# Mutating a helical minibinder against ketosteroid isomerase

The starting design was a 70-residue minibinder that laid two helices and their connecting loop against ketosteroid isomerase from Xanthomonadaceae. All structures and binding outcomes described here were computed, and none was measured in an assay.

Target sequence: MPADPKSVLTAANAAVSRGDHAAFLAHCTDDVVWHFIGDRTIRGKADIQRYMDEIYVRPPEVVVDRLIADTDHVVAIGRITITDADGQATTSDYSDAWRLRDGKLAELHAFVVARDD

Starting binder sequence: NEEIRQQQIETLKAQIRELRAIIRQLQRIVFSLAGDDDPGAKQTKEQARAQLSEVRAQKRELRAQLKALQ

Backbone model:
Amino acid sequence: MPADPKSVLTAANAAVSRGDHAAFLAHCTDDVVWHFIGDRTIRGKADIQRYMDEIYVRPPEVVVDRLIADTDHVVAIGRITITDADGQATTSDYSDAWRLRDGKLAELHAFVVARDD
Amino acid sequence: NEEIRQQQIETLKAQIRELRAIIRQLQRIVFSLAGDDDPGAKQTKEQARAQLSEVRAQKRELRAQLKALQ
């Protein structure tokens, strides 16, 4: 079954938007890695799920301005609004560059810059 | 009297900018430790979140004062 990188990322992000982090991780390789450039790297589904469960207490609001792909990569450029448990929203500009392997999300290079409130 | 009001406006704007920078620093602490279950990391995140709540309340108050002058 051909795996279109844009379709894989779109389906994975839809899972995040509905609060289903396990469904997002099902689109990822077992050795998936998240590089938050300038901050840290999170490796593997268990650690990524703990991060997602803590940060995305409410499903984020995601705007995709541009989606660019080639054979094994997809880049999403846009804005993300994360609302914490106290109802405080932070909007960030992002560029998420994903590498795919075997039709799944394998590696993220994320460039995320928070905007002022 | 108009000069005093403009000075108050500029002071409030500067204070609000300072509080925004503190909020950003506290958010980075929480983000950088998200998913870390170590007891020290949990304590650090809890302290940062408590400070976030306090600083956000201060910023809301300053914004209300600024709005009243404009």

On the binder's first helix, Arg20 and Arg24 met target Asp116, Gln27 hydrogen-bonded to target Thr90, and Phe31 and Ser32 made backbone hydrogen bonds with target Arg40. In the loop, Ala34 and Gly35 lay against the target helix bearing Arg50, Tyr51, Glu54 and Ile55. From the second helix, Lys45, Arg49, Arg56, Lys59 and Arg63 reached the target's acidic Glu54, Asp84 and Asp117.

Each variant was made from, and compared with, the best design so far, called the template. All mutations were in the binder.

## 1. Serine in place of Arg56

Serine in place of Arg56 likely disfavored complex formation. From the second helix, the arginine had formed a salt bridge with target Asp84 and packed against target Gln88. The short, neutral serine only grazed Gln88, suggesting that this position needed reach and positive charge. The starting design remained the template.

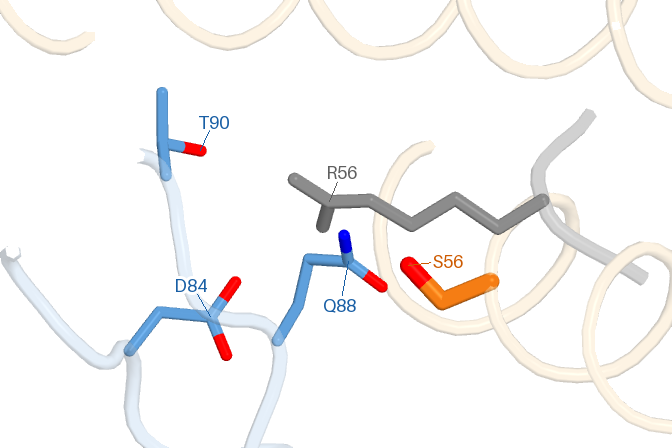
Serine in place of Arg56 near target Asp84, Gln88 and Thr90, with the old side chain gray, the new one orange and target residues blue. In every panel, a dashed line is a polar contact in that particular model; the description keeps to bonds found in a majority of the models.

## 2. Methionine in place of Phe31, glutamine in place of Leu33

Methionine in place of Phe31 and glutamine in place of Leu33 were modeled together, and appeared to impair binding severely. At the end of the first helix, Phe31 had made a backbone hydrogen bond with target Arg40, which Leu33 only brushed. The variant could not be placed reliably on the target, so neither mutation could be singled out. Both were discarded.

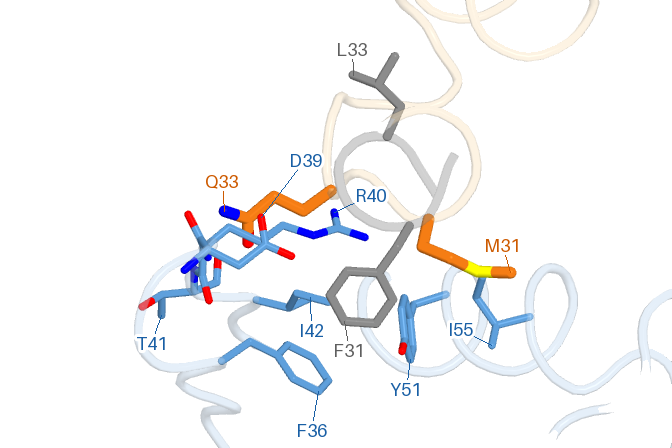
Methionine 31 and glutamine 33, laid onto the earlier pose near target Phe36, Asp39, Arg40, Tyr51 and Ile55.

## 3. Tyrosine in place of Ser32

With tyrosine in place of Ser32, the binder was expected to bind less tightly. The ring packed against target Arg40 and the backbone bond survived, but the serine's hydrogen bond to target Asp39 disappeared. Binder Arg28 gained a salt bridge with Asp39, while binder Ala34 lost its packing on target Glu54. The bulky ring may have disturbed the adjacent loop, and serine was retained.

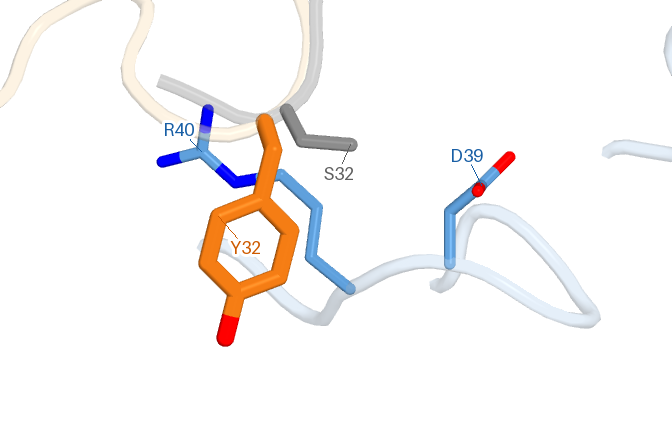
Tyrosine in place of Ser32 beside target Asp39 and Arg40.

## 4. Arginine in place of Gln27

Set against the template, the variant with arginine in place of Gln27 was predicted to bind tighter. This first-helix position exchanged a hydrogen bond to target Thr90 for packing on the same residue, and binder Lys59 gained a hydrogen bond to the backbone of target Asp117. Added positive charge may have suited the acidic surface, although Arg27 formed no salt bridge. This variant became the template.

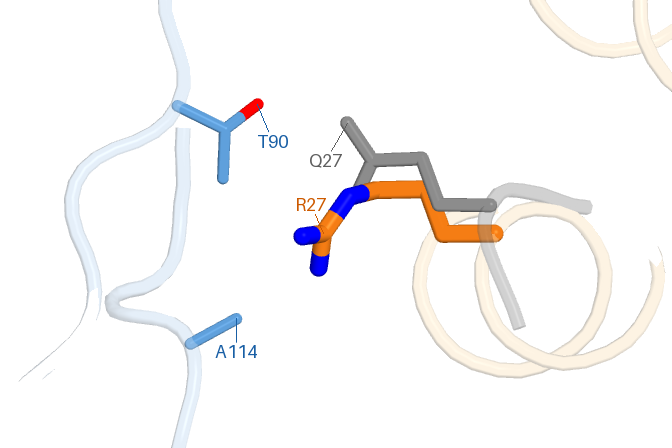
Arginine in place of Gln27 near target Thr90 and Ala114.

## 5. Isoleucine in place of Arg27

Isoleucine in place of Arg27 appeared to impair binding in the model. It still packed on target Thr90 and also reached target Ala114, while binder Arg56 gained a hydrogen bond to Thr90. These added contacts did not explain the decline. Since arginine had outperformed both glutamine and isoleucine, its charge or length probably mattered, and it stayed.

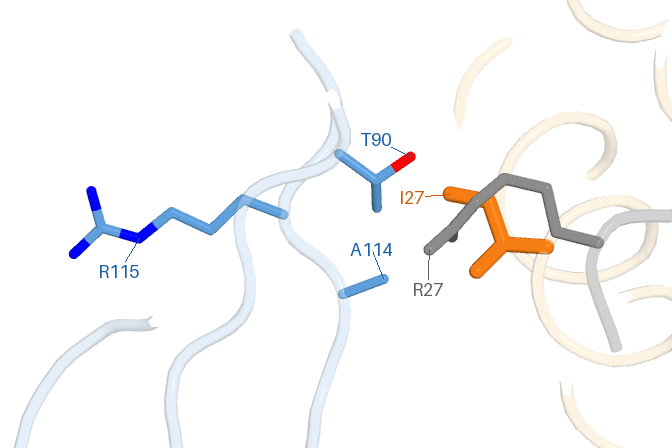
Isoleucine in place of Arg27 near target Thr90, Ala114 and Arg115.

## 6. Histidine in place of Phe31

Histidine in place of Phe31 likely disfavored complex formation, and strongly so. In the template, the phenylalanine packed against target Ile55 as well as making its backbone bond with target Arg40. With the smaller, more polar ring, no dependable arrangement of the complex emerged, leaving the cause uncertain. The template was unchanged.

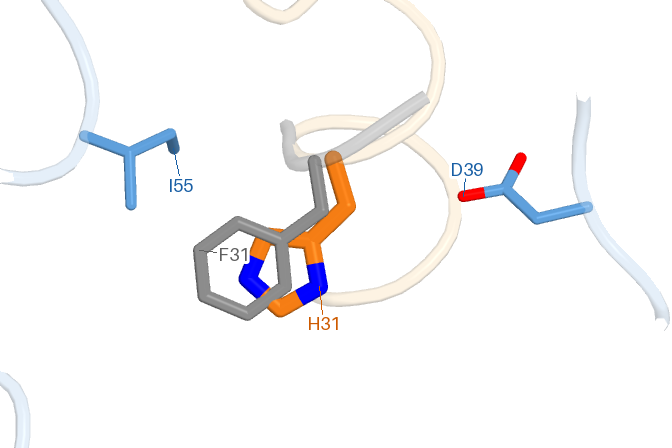
Histidine in place of Phe31, laid onto the earlier pose near target Asp39 and Ile55.

## 7. Valine in place of Phe31, lysine in place of Ser32

The next model combined valine in place of Phe31 with lysine in place of Ser32, and binding appeared to suffer. Both positions kept their backbone bonds with target Arg40, and binder Arg27 gained a hydrogen bond to target Thr90. However, valine no longer packed on target Ile55, and lysine lost the hydrogen bond to target Asp39 without forming a salt bridge. Either loss could have been responsible, and the pair was dropped.

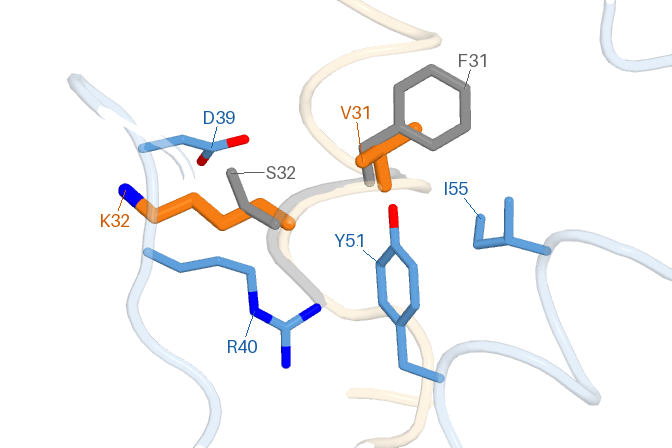
Valine 31 and lysine 32 near target Asp39, Arg40, Tyr51 and Ile55.

## 8. Glutamate in place of Lys42

With glutamate in place of Lys42, the binder was expected to bind about as tightly as before. This second-helix lysine had made no persistent contact with the target. The glutamate brought a like charge near target Glu54, but any repulsion seemed small, perhaps because the side chain could turn toward solvent. The template kept its lysine.

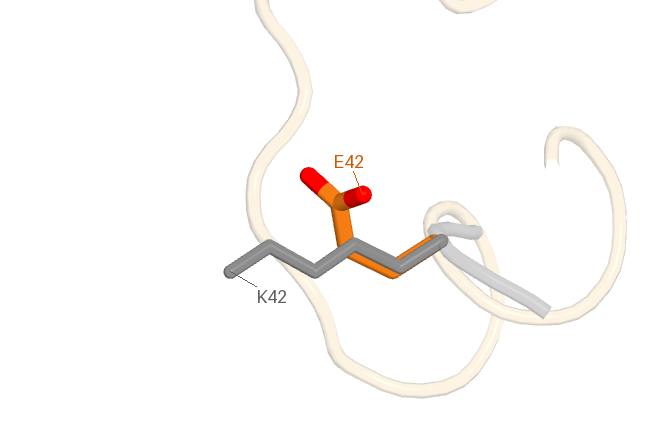
Glutamate in place of Lys42, with no target residue close enough to be drawn.

## 9. Arginine in place of Ser53

Compared with the template, the variant with arginine in place of Ser53 bound tighter in the prediction. The serine, on the second helix, had no lasting target contact. Arginine reached Asp86 in a target loop, packing against it and forming a salt bridge. A long cationic side chain had apparently recruited an unused carboxylate, and the new template carried both Arg27 and Arg53.

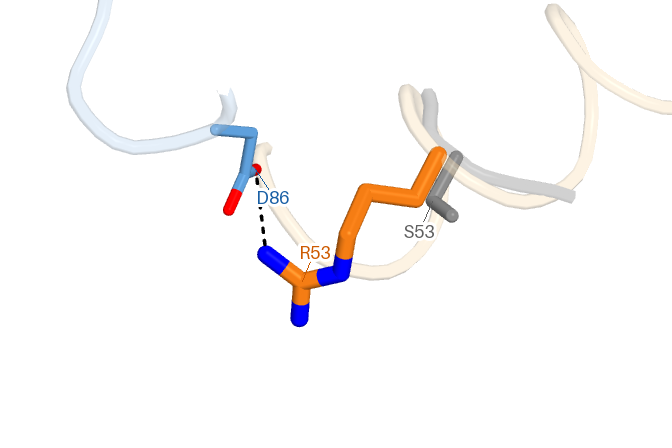
Arginine in place of Ser53 beside target Asp86.

## 10. Histidine in place of Phe31, alongside Arg53

Histidine in place of Phe31, now on the Arg53 template, appeared to impair modeled binding severely. The phenylalanine had packed on target Ile55 and Ile82 and made a backbone bond with target Arg40. Histidine held no stable contact, the binder shifted on the target, and its Ser32 also lost the backbone bond with Arg40. In this background, the hydrophobic ring seemed to help seat the helix end, and it was retained.

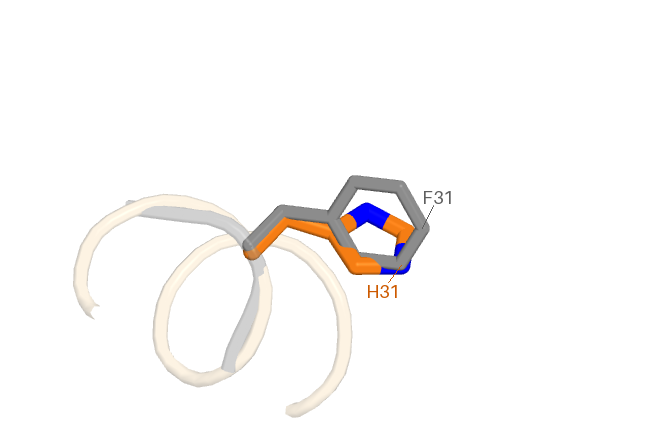
Histidine in place of Phe31, with the old binder laid onto the new pose and no target residue close enough to be drawn.

## 11. Asparagine in place of both Gly35 and Arg53

Asparagine in place of both Gly35 and Arg53 likely disfavored complex formation by a wide margin. The loop glycine had made a backbone hydrogen bond with target Glu54, and the arginine had paired with target Asp86. No convincing complex was found. Crowding at the loop and removal of the salt bridge were both plausible but inseparable causes, and neither mutation was kept.

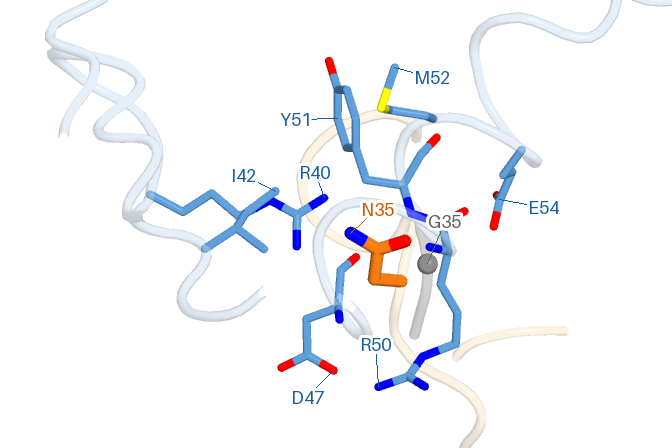
Asparagine in place of Gly35, laid onto the earlier pose near target Arg40, Arg50, Tyr51 and Glu54.

## 12. Histidine in place of Arg24

When histidine was modeled in place of Arg24, binding appeared essentially unaffected. The first-helix salt bridge with target Asp116 became a hydrogen bond to the same residue. A polar partner for this carboxylate thus seemed sufficient, even without a full charge. The template retained Arg24.

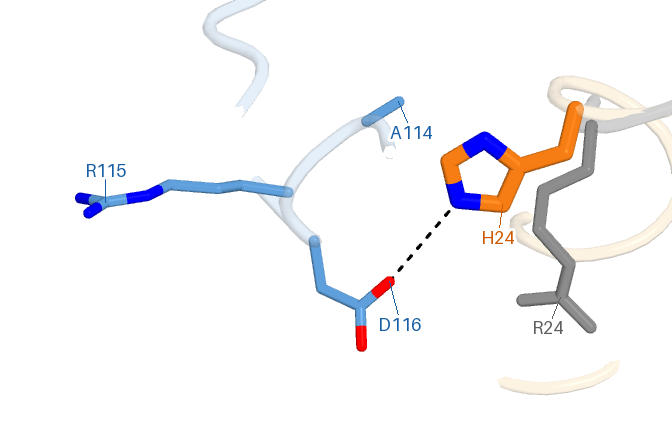
Histidine in place of Arg24 near target Ala114, Arg115 and Asp116.

## 13. Glutamate in place of Gly35

With glutamate in place of Gly35, the binder was expected to bind far less tightly. The glycine's backbone had bonded to target Glu54, whereas the variant found no reliable position on the target. Glycine permits close approach and backbone angles that other residues adopt poorly, and the new carboxylate may also have been repelled by Glu54. A need for glycine would fit the asparagine variant as well. Gly35 stayed.

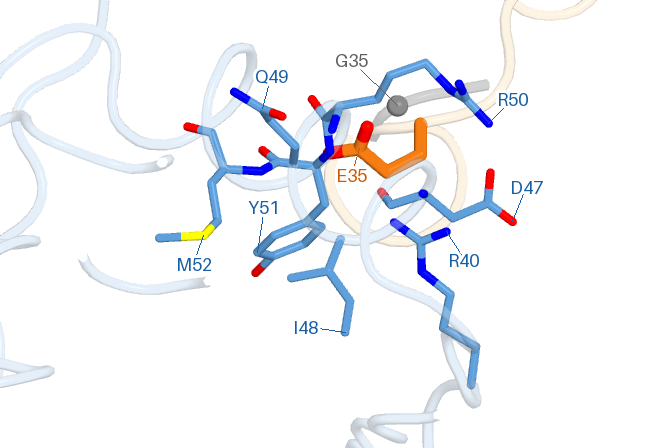
Glutamate in place of Gly35, laid onto the earlier pose near target Arg40, Asp47, Arg50 and Tyr51.

## 14. Leucine in place of Arg24, glutamine in place of Arg49

Relative to the template, the variant with leucine in place of Arg24 and glutamine in place of Arg49 was predicted to bind more weakly. Leucine gave up the salt bridge with target Asp116 and merely brushed target Ala114. On the second helix, glutamine gave up the bridge with target Glu54 and only grazed target Asp84. Binder Arg53 also stopped packing on target Asp86. Lost charge pairing was a reasonable explanation, though each mutation's share was unknown. Both arginines were retained.

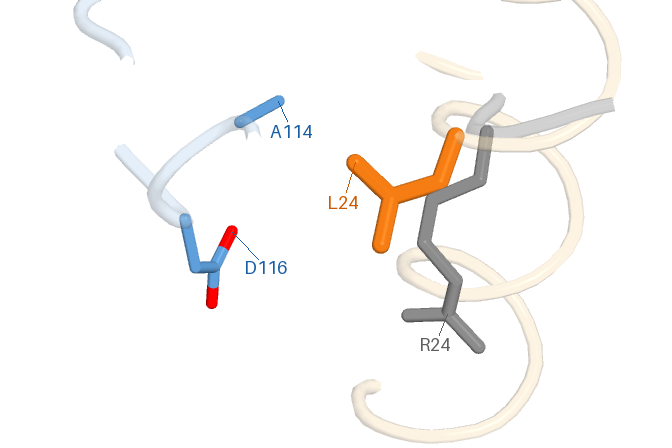
Leucine in place of Arg24 near target Ala114 and Asp116.

## 15. Asparagine in place of Arg20, histidine in place of Phe31

Asparagine in place of Arg20, together with histidine in place of Phe31, appeared to improve binding in the model. Asn20 packed on target Asp116, as the arginine had. His31 kept the backbone bond with target Arg40 but exchanged packing on target Ile55 and Ile82 for packing on target Phe36, Arg40 and Tyr51. It also hydrogen-bonded to target Asp39 and Tyr51, which a phenylalanine ring cannot do.

Histidine alone had fared much worse on this same template, so the predicted gain depended on Asn20 being present. The contacts at position 20 did not explain why, and Asn20 was never tried alone. The pair was carried into the new template.

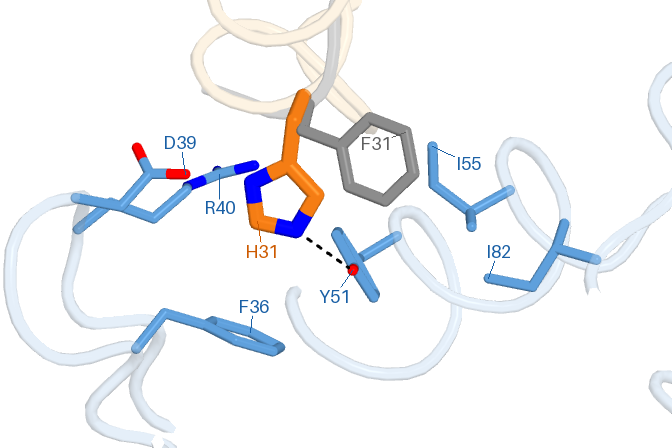
Histidine in place of Phe31 among target Phe36, Asp39, Arg40, Tyr51, Ile55 and Ile82.

## 16. Arginine in place of Ser32, lysine in place of Ala34

Arginine in place of Ser32 with lysine in place of Ala34 likely disfavored complex formation sharply. Ser32 now touched target Asp39 and Arg40 only lightly, while Ala34 made a backbone bond with Arg40 and packed on target Tyr51 and Ile55. The variant yielded no trustworthy bound structure. Long cationic side chains may have crowded this close-fitting region or been repelled by Arg40, though neither was tested alone. The template stood.

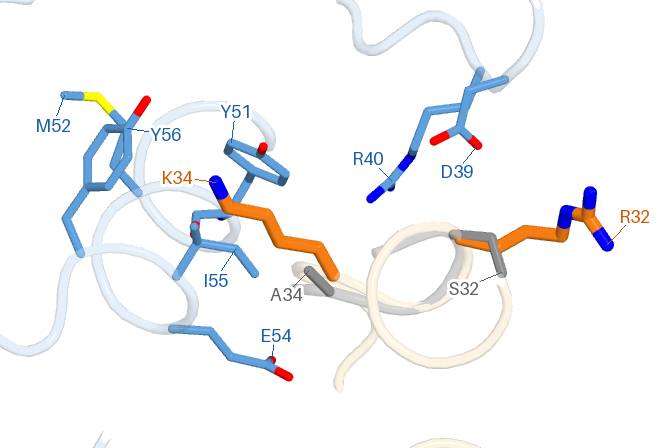
Arginine 32 and lysine 34, laid onto the earlier pose near target Asp39, Arg40, Tyr51, Glu54 and Ile55.

## 17. Histidine in place of Asp36

Modeling histidine in place of Asp36 appeared to leave binding about the same. The loop aspartate had made only glancing contact with target Glu54. Histidine hydrogen-bonded to target Arg40, and binder Ala34 regained packing on Glu54. These additions brought no clear benefit, perhaps because exposed hydrogen bonds compete with water. The mutation was not adopted.

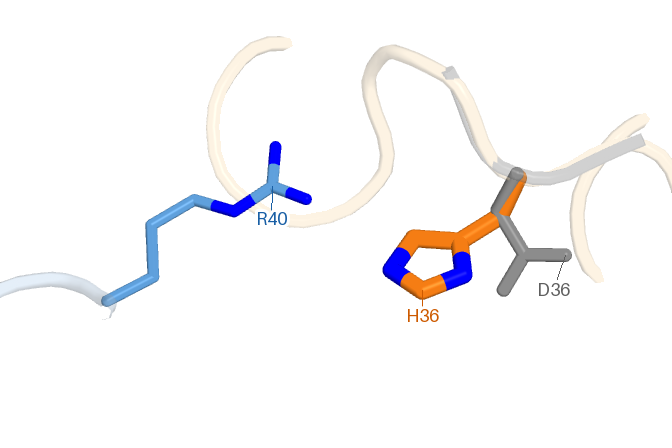
Histidine in place of Asp36 beside target Arg40.

## The best design and what the target favored

The best design was variant 15, which differed from the start by Asn20, Arg27, His31 and Arg53. It was predicted to bind far better than the starting design, with a confidently modeled interface.

Final binder sequence: NEEIRQQQIETLKAQIRELNAIIRQLRRIVHSLAGDDDPGAKQTKEQARAQLREVRAQKRELRAQLKALQ

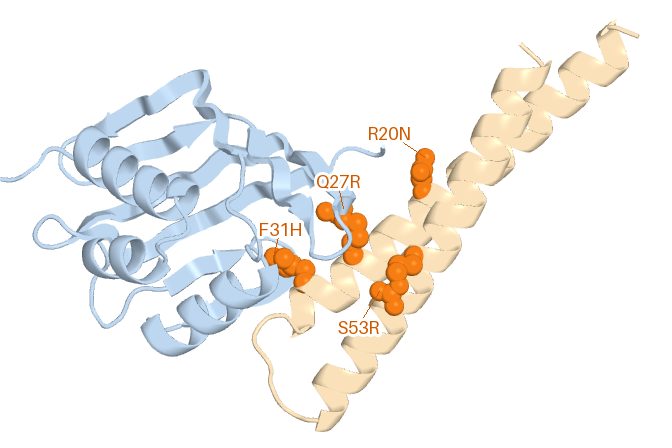
The whole final complex, with the target pale blue, the binder pale orange and side chains that differ from the start shown as orange spheres.

The predictions favored long, positive side chains facing the target's carboxylates: binder Arg53 at Asp86, Arg56 at Asp84, and probably Lys45 and Arg49 at Glu54. Arginine was also preferred at binder position 27, over target Thr90, while either arginine or histidine served at position 24, opposite target Asp116.

Around target Arg40 and Tyr51, the predictions favored close fit and backbone hydrogen bonding. Binder position 31 did best with an aromatic ring: phenylalanine when Arg20 was present, or histidine when accompanied by Asn20. The small binder residues Ser32, Ala34 and Gly35 were best left in place, with the evidence for Ala34 coming only from a double mutation.

The changes to avoid, by these predictions, were enlarging those small residues, stripping arginines from the acidic patches without a replacement contact, and introducing His31 on its own. Extra contacts alone, as at binder positions 27 and 36, did not guarantee tighter predicted binding.